# Nanobody side chains against a Eubacteriales carrier protein

The target is a carrier domain-containing protein from Eubacteriales.

Target sequence: MNTFVLDFIEKNNLVKINSIDESLFLKGKIQQSFFMYLIIEIEDKYGISFEDEELVIENFDTIQLIESMVICKLEKS

Starting nanobody (both chains are numbered sequentially): QVQLQESGGGLVQAGGSLRLSCAASGRTFGGDSMAWFRQTPGKEREFVAAILGRRGSTLYADSVKGRLTISRGNAKNTVSLQMNVLKPDDTAVYYCAAIRKRSDGRDDYWGQGTQVTVSS

Predicted structure:
């Protein structure tokens, strides 16, 4: 589990995430406007850049999906 | 310091188009994230679109996808929102924002807003 992403989300939304498969955005736990802030933080933290086609909120809707997106970008660098 | 000034709002019939512009003073948009939000009375501000960082990747709210387009203008200090196929539900005050990284603990910069009214 990526502790940076989990801590960032919990701190900035004052929520507890109960599993890595829990929906973050699509079921309304977190406001969809936060997605923009999440991408900014991830790109800065890891030095990566997502393509427009990858920046679909469904691709980032769980901790597990977010970690997969980050790992994929890091492996291609 | 960044100051933001929106323009281009107005009254338009449903199905029509408007182009909003936002001019920033004190910095260029080349490496900065910029966004558009909107607000109707009695509701919280709603995310509309963003253009992120140096690369300029774009994000859109589902409700506006395919109808609204965010872009950087001809001048580096301008961001625009092209609004097509407008609906009465798009009626709101539209705000331009300069978005700062949350881990820095700093507030975003906001413009004063421009009214868009879509009549049926």

All structures and binding effects described here are computed, and none has been measured.

## The CDR2 and CDR3 contacts

Problem: How does a candidate fare with arginine in place of Lys101 and proline in place of Ser103, both in CDR3?

Solution: It is predicted to bind more weakly than the starting nanobody, which remains the current lead. Arg101 adds a salt bridge to target Glu41, and Pro103 nestles near target Phe8 and Tyr37. However, binder Ser103 and Arg102 had hydrogen-bonded to Glu41, and losing those bonds may outweigh the gains.

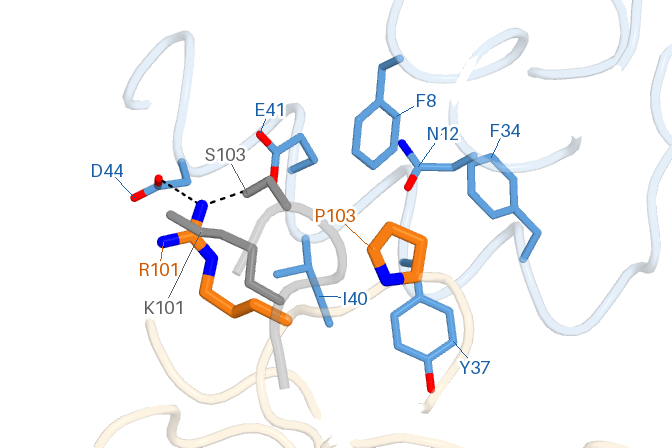
Arginine in place of Lys101 and proline in place of Ser103 near target Tyr37, Glu41 and Asp44, with old side chains gray, new ones orange and target residues blue. Throughout, dashed lines are the polar contacts of just the one model drawn; only those that persist from model to model count as bonds in the text.

Problem: What about arginine in place of Ser57 (CDR2) and phenylalanine in place of Ile99 (CDR3)?

Solution: This candidate is far less likely to bind, by the model, and is dropped. Ser57 hydrogen-bonded to target Phe50 and Asp52, while Ile99 lay against target Met36, Tyr37 and Ile40. Either larger replacement could crowd its site, but no reliable structure emerges to tell.

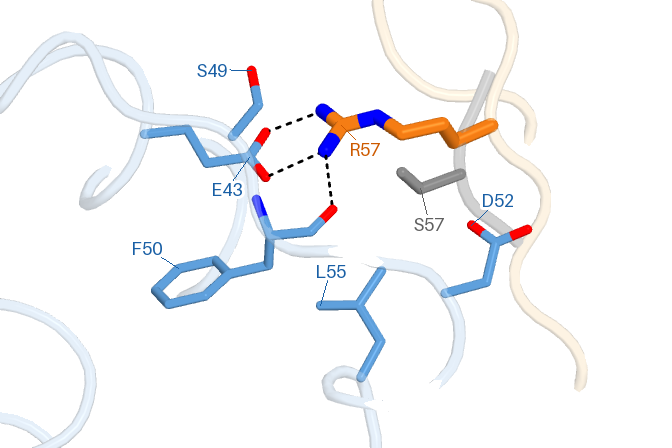
Arginine in place of Ser57, near target Phe50 and Asp52.

Problem: What does phenylalanine in place of Lys101 do alone?

Solution: The swap is predicted to diminish binding and is not kept. Its placement is uncertain, but a neutral ring cannot reproduce lysine's salt bridge to target Asp44.

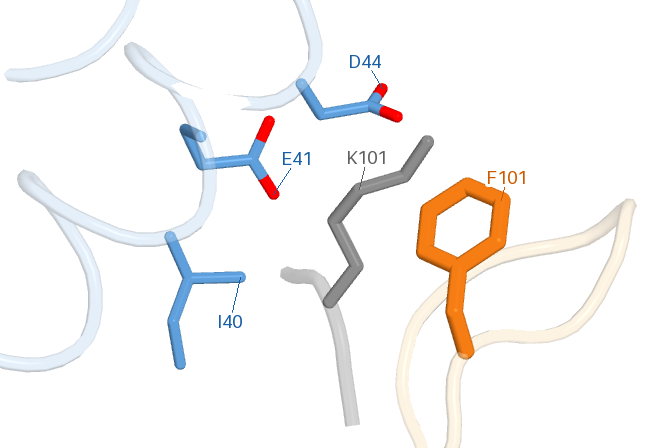
Phenylalanine in place of Lys101, overlaid on the earlier pose near target Glu41 and Asp44.

Problem: What follows from phenylalanine in place of both Leu52 (CDR2) and Arg106 (CDR3)?

Solution: The candidate is predicted to bind more tightly and becomes the current lead. Phe52 keeps leucine's contacts with target Ile39 and Ile40 and also reaches target Met36 and Leu55. Arg106 had no stable partner, whereas Phe106 covers target Phe8, Tyr37 and Ile40. Both rings plausibly bury more nonpolar surface, though this pair cannot apportion credit. Binder Lys101 also shifts its salt bridge from target Asp44 to Glu41.

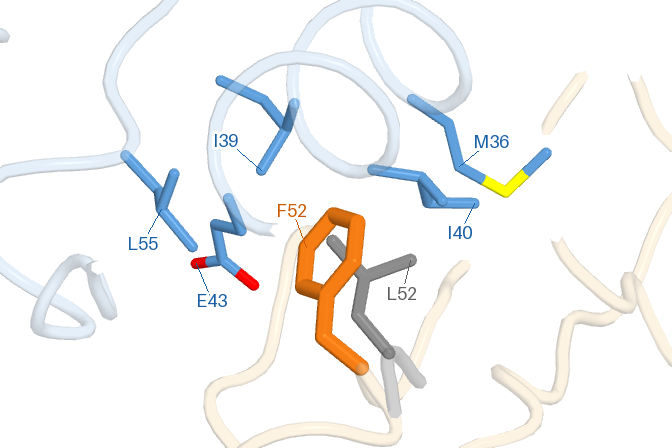
Phenylalanine in place of Leu52, near target Met36, Ile39, Ile40 and Leu55.

## CDR2 and the target loop around Glu51

Problem: Does lysine in place of Arg55, in CDR2, matter?

Solution: It is predicted to boost binding and joins the current lead. Both residues touch target Ser49 and form a salt bridge with target Glu51, but lysine also lies against Glu51. A snugger fit may explain the gain.

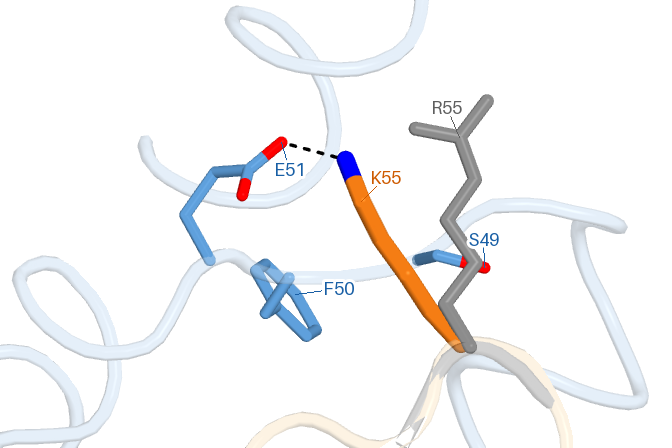
Lysine in place of Arg55, near target Ser49 and Glu51.

Problem: How about arginine in place of Lys55, with glycine in place of Asp108 in CDR3?

Solution: The candidate is predicted to bind far more weakly and is set aside. Arg55 now misses target Glu51, and glycine gives up Asp108's hydrogen bond and packing with target Tyr37. Binder Arg54 also lets go of target Glu43 and Gly47. Both swaps may contribute.

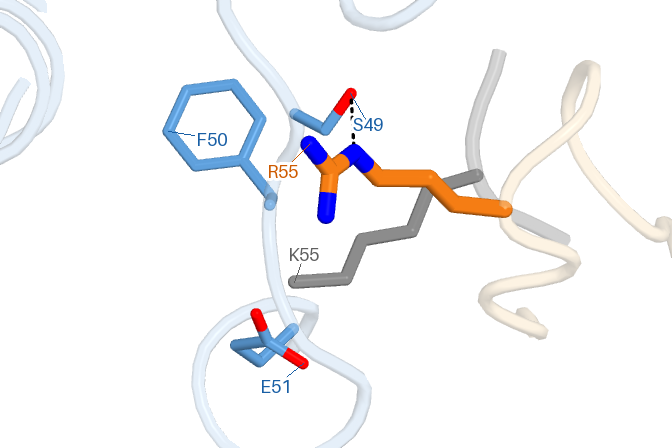
Arginine in place of Lys55, near target Ser49 and Glu51.

## The helical face around target Met36

Problem: What happens with proline in place of Phe52 and glutamine in place of Asp108?

Solution: Predicted binding is greatly diminished, so the current lead stands. Proline touches only target Ile39, abandoning the rest of the ring's nonpolar patch, and may reshape CDR2. Gln108 still hydrogen-bonds to target Tyr37 but no longer rests against it. Neither swap can be singled out.

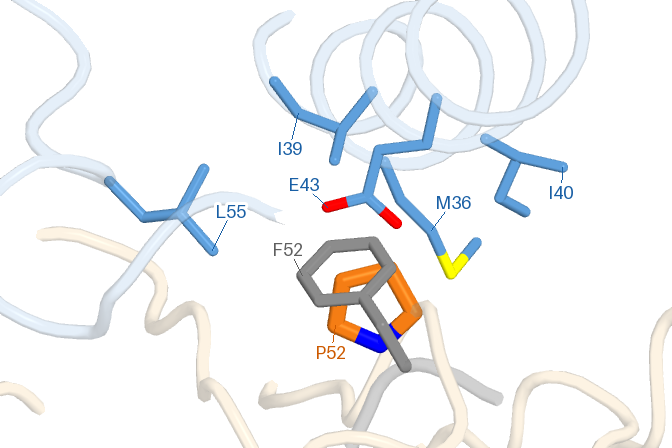
Proline in place of Phe52, near target Met36, Ile39 and Ile40.

Problem: Can CDR2 take phenylalanine in place of Ala50 and valine in place of Leu59?

Solution: By the model, this candidate is much less likely to bind, and it is discarded. Phe50 adds target Ile40 to alanine's contact with target Met36, but binder Ser33 and Phe52 lose contacts there, suggesting crowding. The shorter Val59 keeps target Phe35 but falls short of Met36 and Leu55.

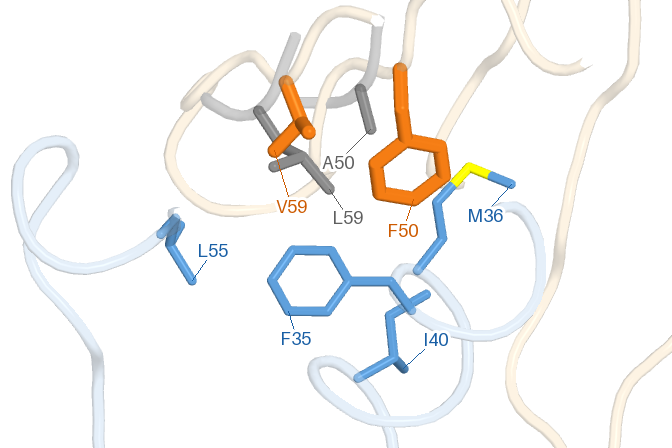
Phenylalanine in place of Ala50 and valine in place of Leu59, near target Phe35, Met36, Ile40 and Leu55.

Problem: What does valine in place of Ile99 change?

Solution: Predicted binding is about the same, and the current lead keeps isoleucine. Valine still meets target Met36, Tyr37 and Ile40, so the extra carbon appears dispensable.

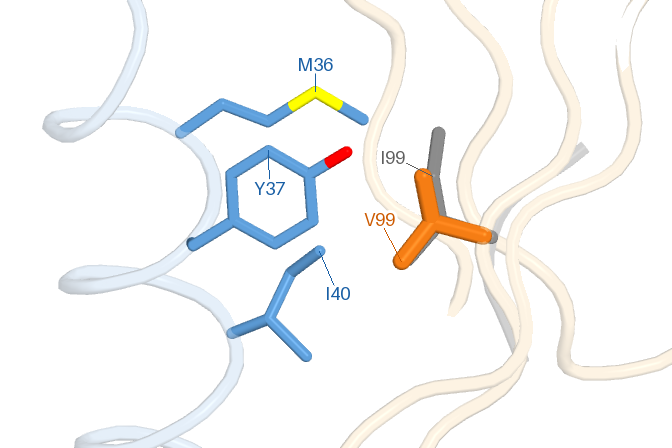
Valine in place of Ile99, near target Met36, Tyr37 and Ile40.

## The polar edges

Problem: How do tyrosine in place of Lys55 and alanine in place of Ser57 fare?

Solution: Together they are predicted to diminish binding sharply, and neither is kept. The salt bridge to target Glu51 disappears, as does serine's hydrogen bond to the backbone of target Phe50. The replacements only graze this loop, which seems to need polar partners.

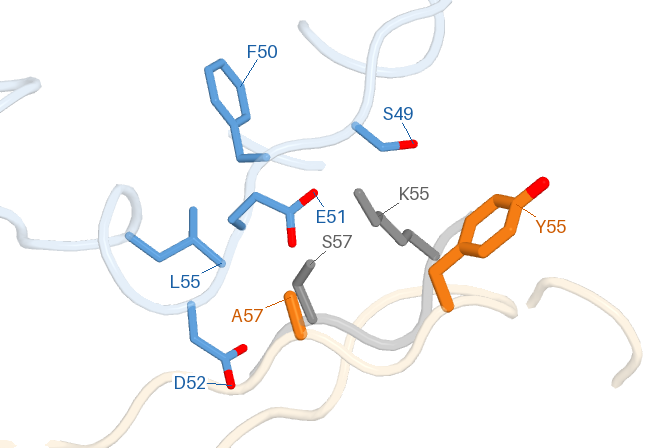
Tyrosine in place of Lys55 and alanine in place of Ser57, near target Ser49, Phe50 and Glu51.

Problem: And leucine in place of Asp108, alone?

Solution: The candidate is predicted to bind much more weakly, so aspartate stays. Leucine still leans on target Tyr37 but cannot hydrogen-bond to it. This single swap suggests that aspartate's polar tip matters and packing alone is insufficient.

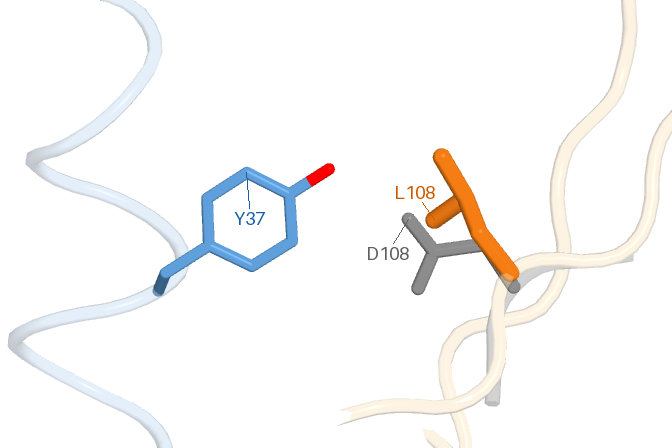
Leucine in place of Asp108, beside target Tyr37.

## The patch around target Tyr37

Problem: What comes of tyrosine in place of Gly105 and arginine in place of Phe106, both in CDR3?

Solution: Binding is far less likely, by the model, and the current lead holds. Tyr105 reaches target Asn12, Phe34 and Tyr37, where glycine had no lasting contact. That apparently cannot make up for Arg106 vacating the patch of target Phe8, Tyr37 and Ile40.

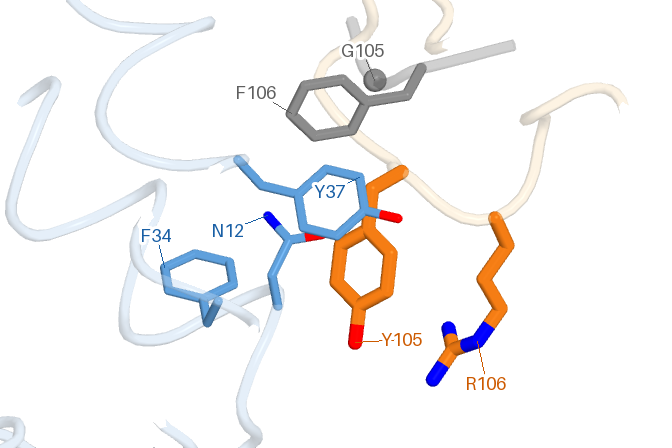
Tyrosine in place of Gly105 and arginine in place of Phe106, with target Asn12, Phe34 and Tyr37.

Problem: What about asparagine in place of Phe106 and methionine in place of Asp108?

Solution: This candidate is predicted to bind far more weakly and is dropped. No dependable pose is found, but the pair removes both a ring and a hydrogen-bonding carboxylate that engaged target Tyr37.

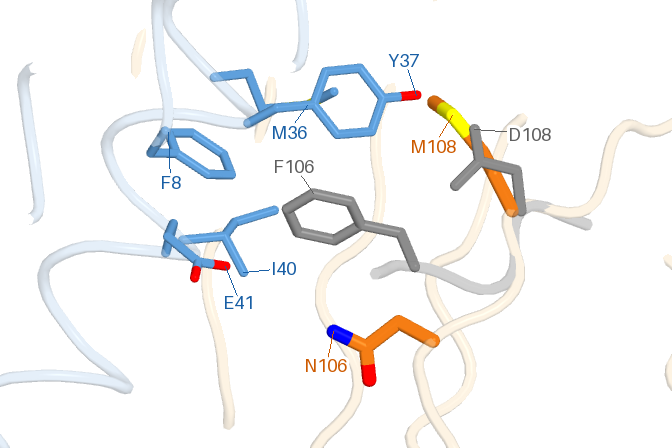
Asparagine in place of Phe106 and methionine in place of Asp108, overlaid on the earlier pose near target Phe8, Tyr37 and Ile40.

Problem: How does a candidate do with asparagine in place of Leu59 and arginine in place of Asp108?

Solution: It is much less likely to bind, by the model, and goes no further. With its structure unresolved, chemistry offers only suspects: a polar amide where leucine met target Phe35, Met36 and Leu55, and a reversed charge beside target Tyr37.

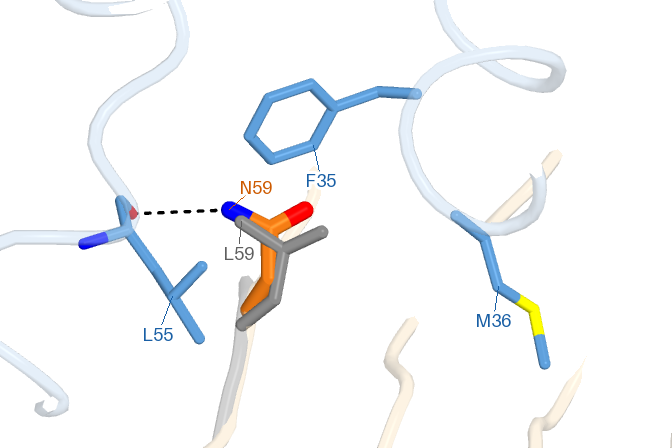
Asparagine in place of Leu59, near target Phe35, Met36 and Leu55.

Problem: What does arginine in place of Phe106 do by itself?

Solution: It is predicted to diminish binding greatly, so phenylalanine stays. Arg106 finds no stable partner. Binder Arg102 returns to target Phe8 and Tyr37, but seemingly covers them less well. This isolates Phe106 as an important contributor.

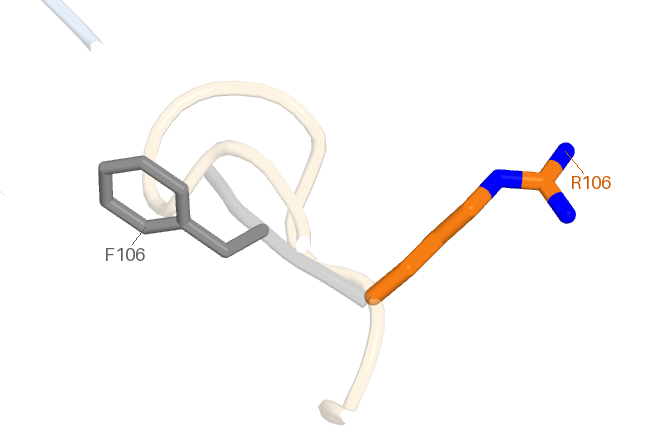
Arginine in place of Phe106, with no target residue close enough to be drawn.

## Around target Phe35 and Ile40

Problem: What follows from threonine in place of Ser33 (CDR1) and phenylalanine in place of Leu59?

Solution: The candidate is predicted to bind more tightly and takes over as the current lead. Thr33 keeps target Ile40 and adds Met36, plausibly through its extra methyl group. Phe59 retains target Phe35 and Leu55 while trading Met36 for target Ile57. The swaps may complement each other, but neither is tested alone.

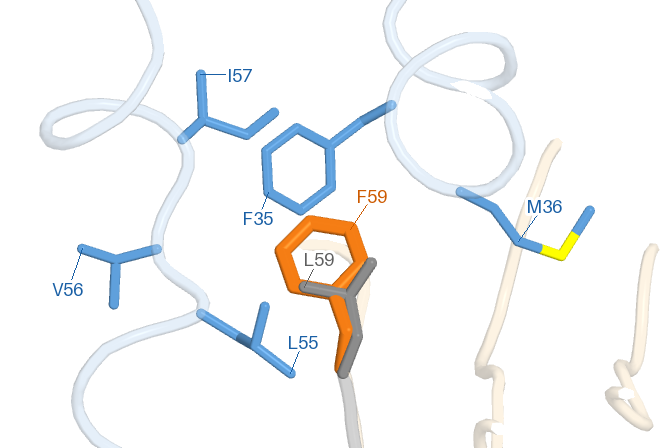
Phenylalanine in place of Leu59, near target Phe35, Leu55 and Ile57.

Problem: What about asparagine in place of Gly56 (CDR2) and valine in place of Ile99?

Solution: The candidate is predicted to bind about as tightly, and the current lead is retained. Asn56 merely brushes target Asp52, where glycine had no firm contact. Val99 keeps target Tyr37 and Ile40 but loses Met36, with little apparent net effect.

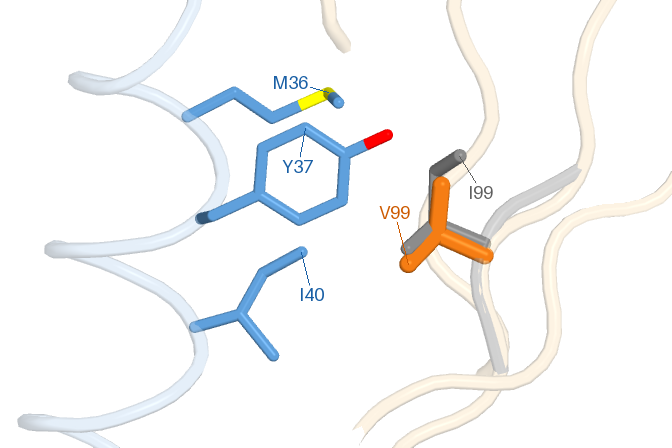
Valine in place of Ile99, near target Met36, Tyr37 and Ile40.

## What this target wants

The best design carries Thr33, Phe52, Lys55, Phe59 and Phe106. It has a confidently modelled interface and is predicted to bind far more tightly than the starting nanobody.

Final sequence: QVQLQESGGGLVQAGGSLRLSCAASGRTFGGDTMAWFRQTPGKEREFVAAIFGRKGSTFYADSVKGRLTISRGNAKNTVSLQMNVLKPDDTAVYYCAAIRKRSDGFDDYWGQGTQVTVSS

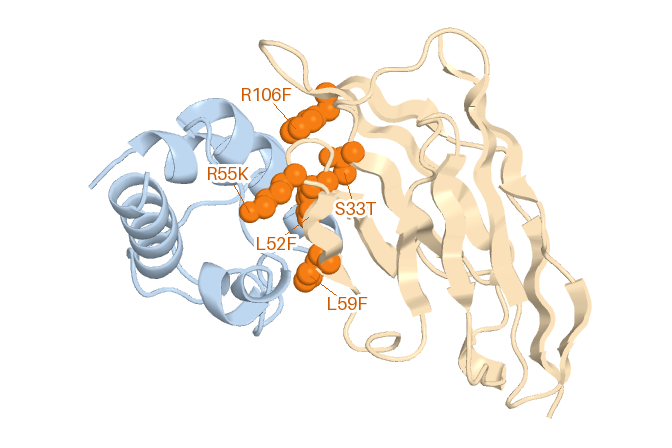
The whole final complex, with the target pale blue, the binder pale orange and the changed side chains as orange spheres.

The predictions favor broad nonpolar cover of the target's helical face. The clearest case is binder Phe106 over target Phe8, Tyr37 and Ile40. Binder Phe52, Phe59 and Thr33 extend that cover across target Phe35, Met36, Ile39 and Leu55, although each arrived as part of a pair. Binder position 99 accepts isoleucine or valine.

At the edges, the predictions favor matched polar groups: binder Asp108 for target Tyr37, Lys55 for target Glu51, and Lys101 for target Glu41 or Asp44. Binder Arg54 and Ser57 add hydrogen bonds to the target loop from Gly47 to Phe50.

They argue against arginine at binder position 106 and nonpolar replacements for Lys101 or Asp108. Less certainly, since these swaps came in pairs, they discourage bulky residues at binder positions 50, 57 and 99, proline at 52, and small or polar residues at 59.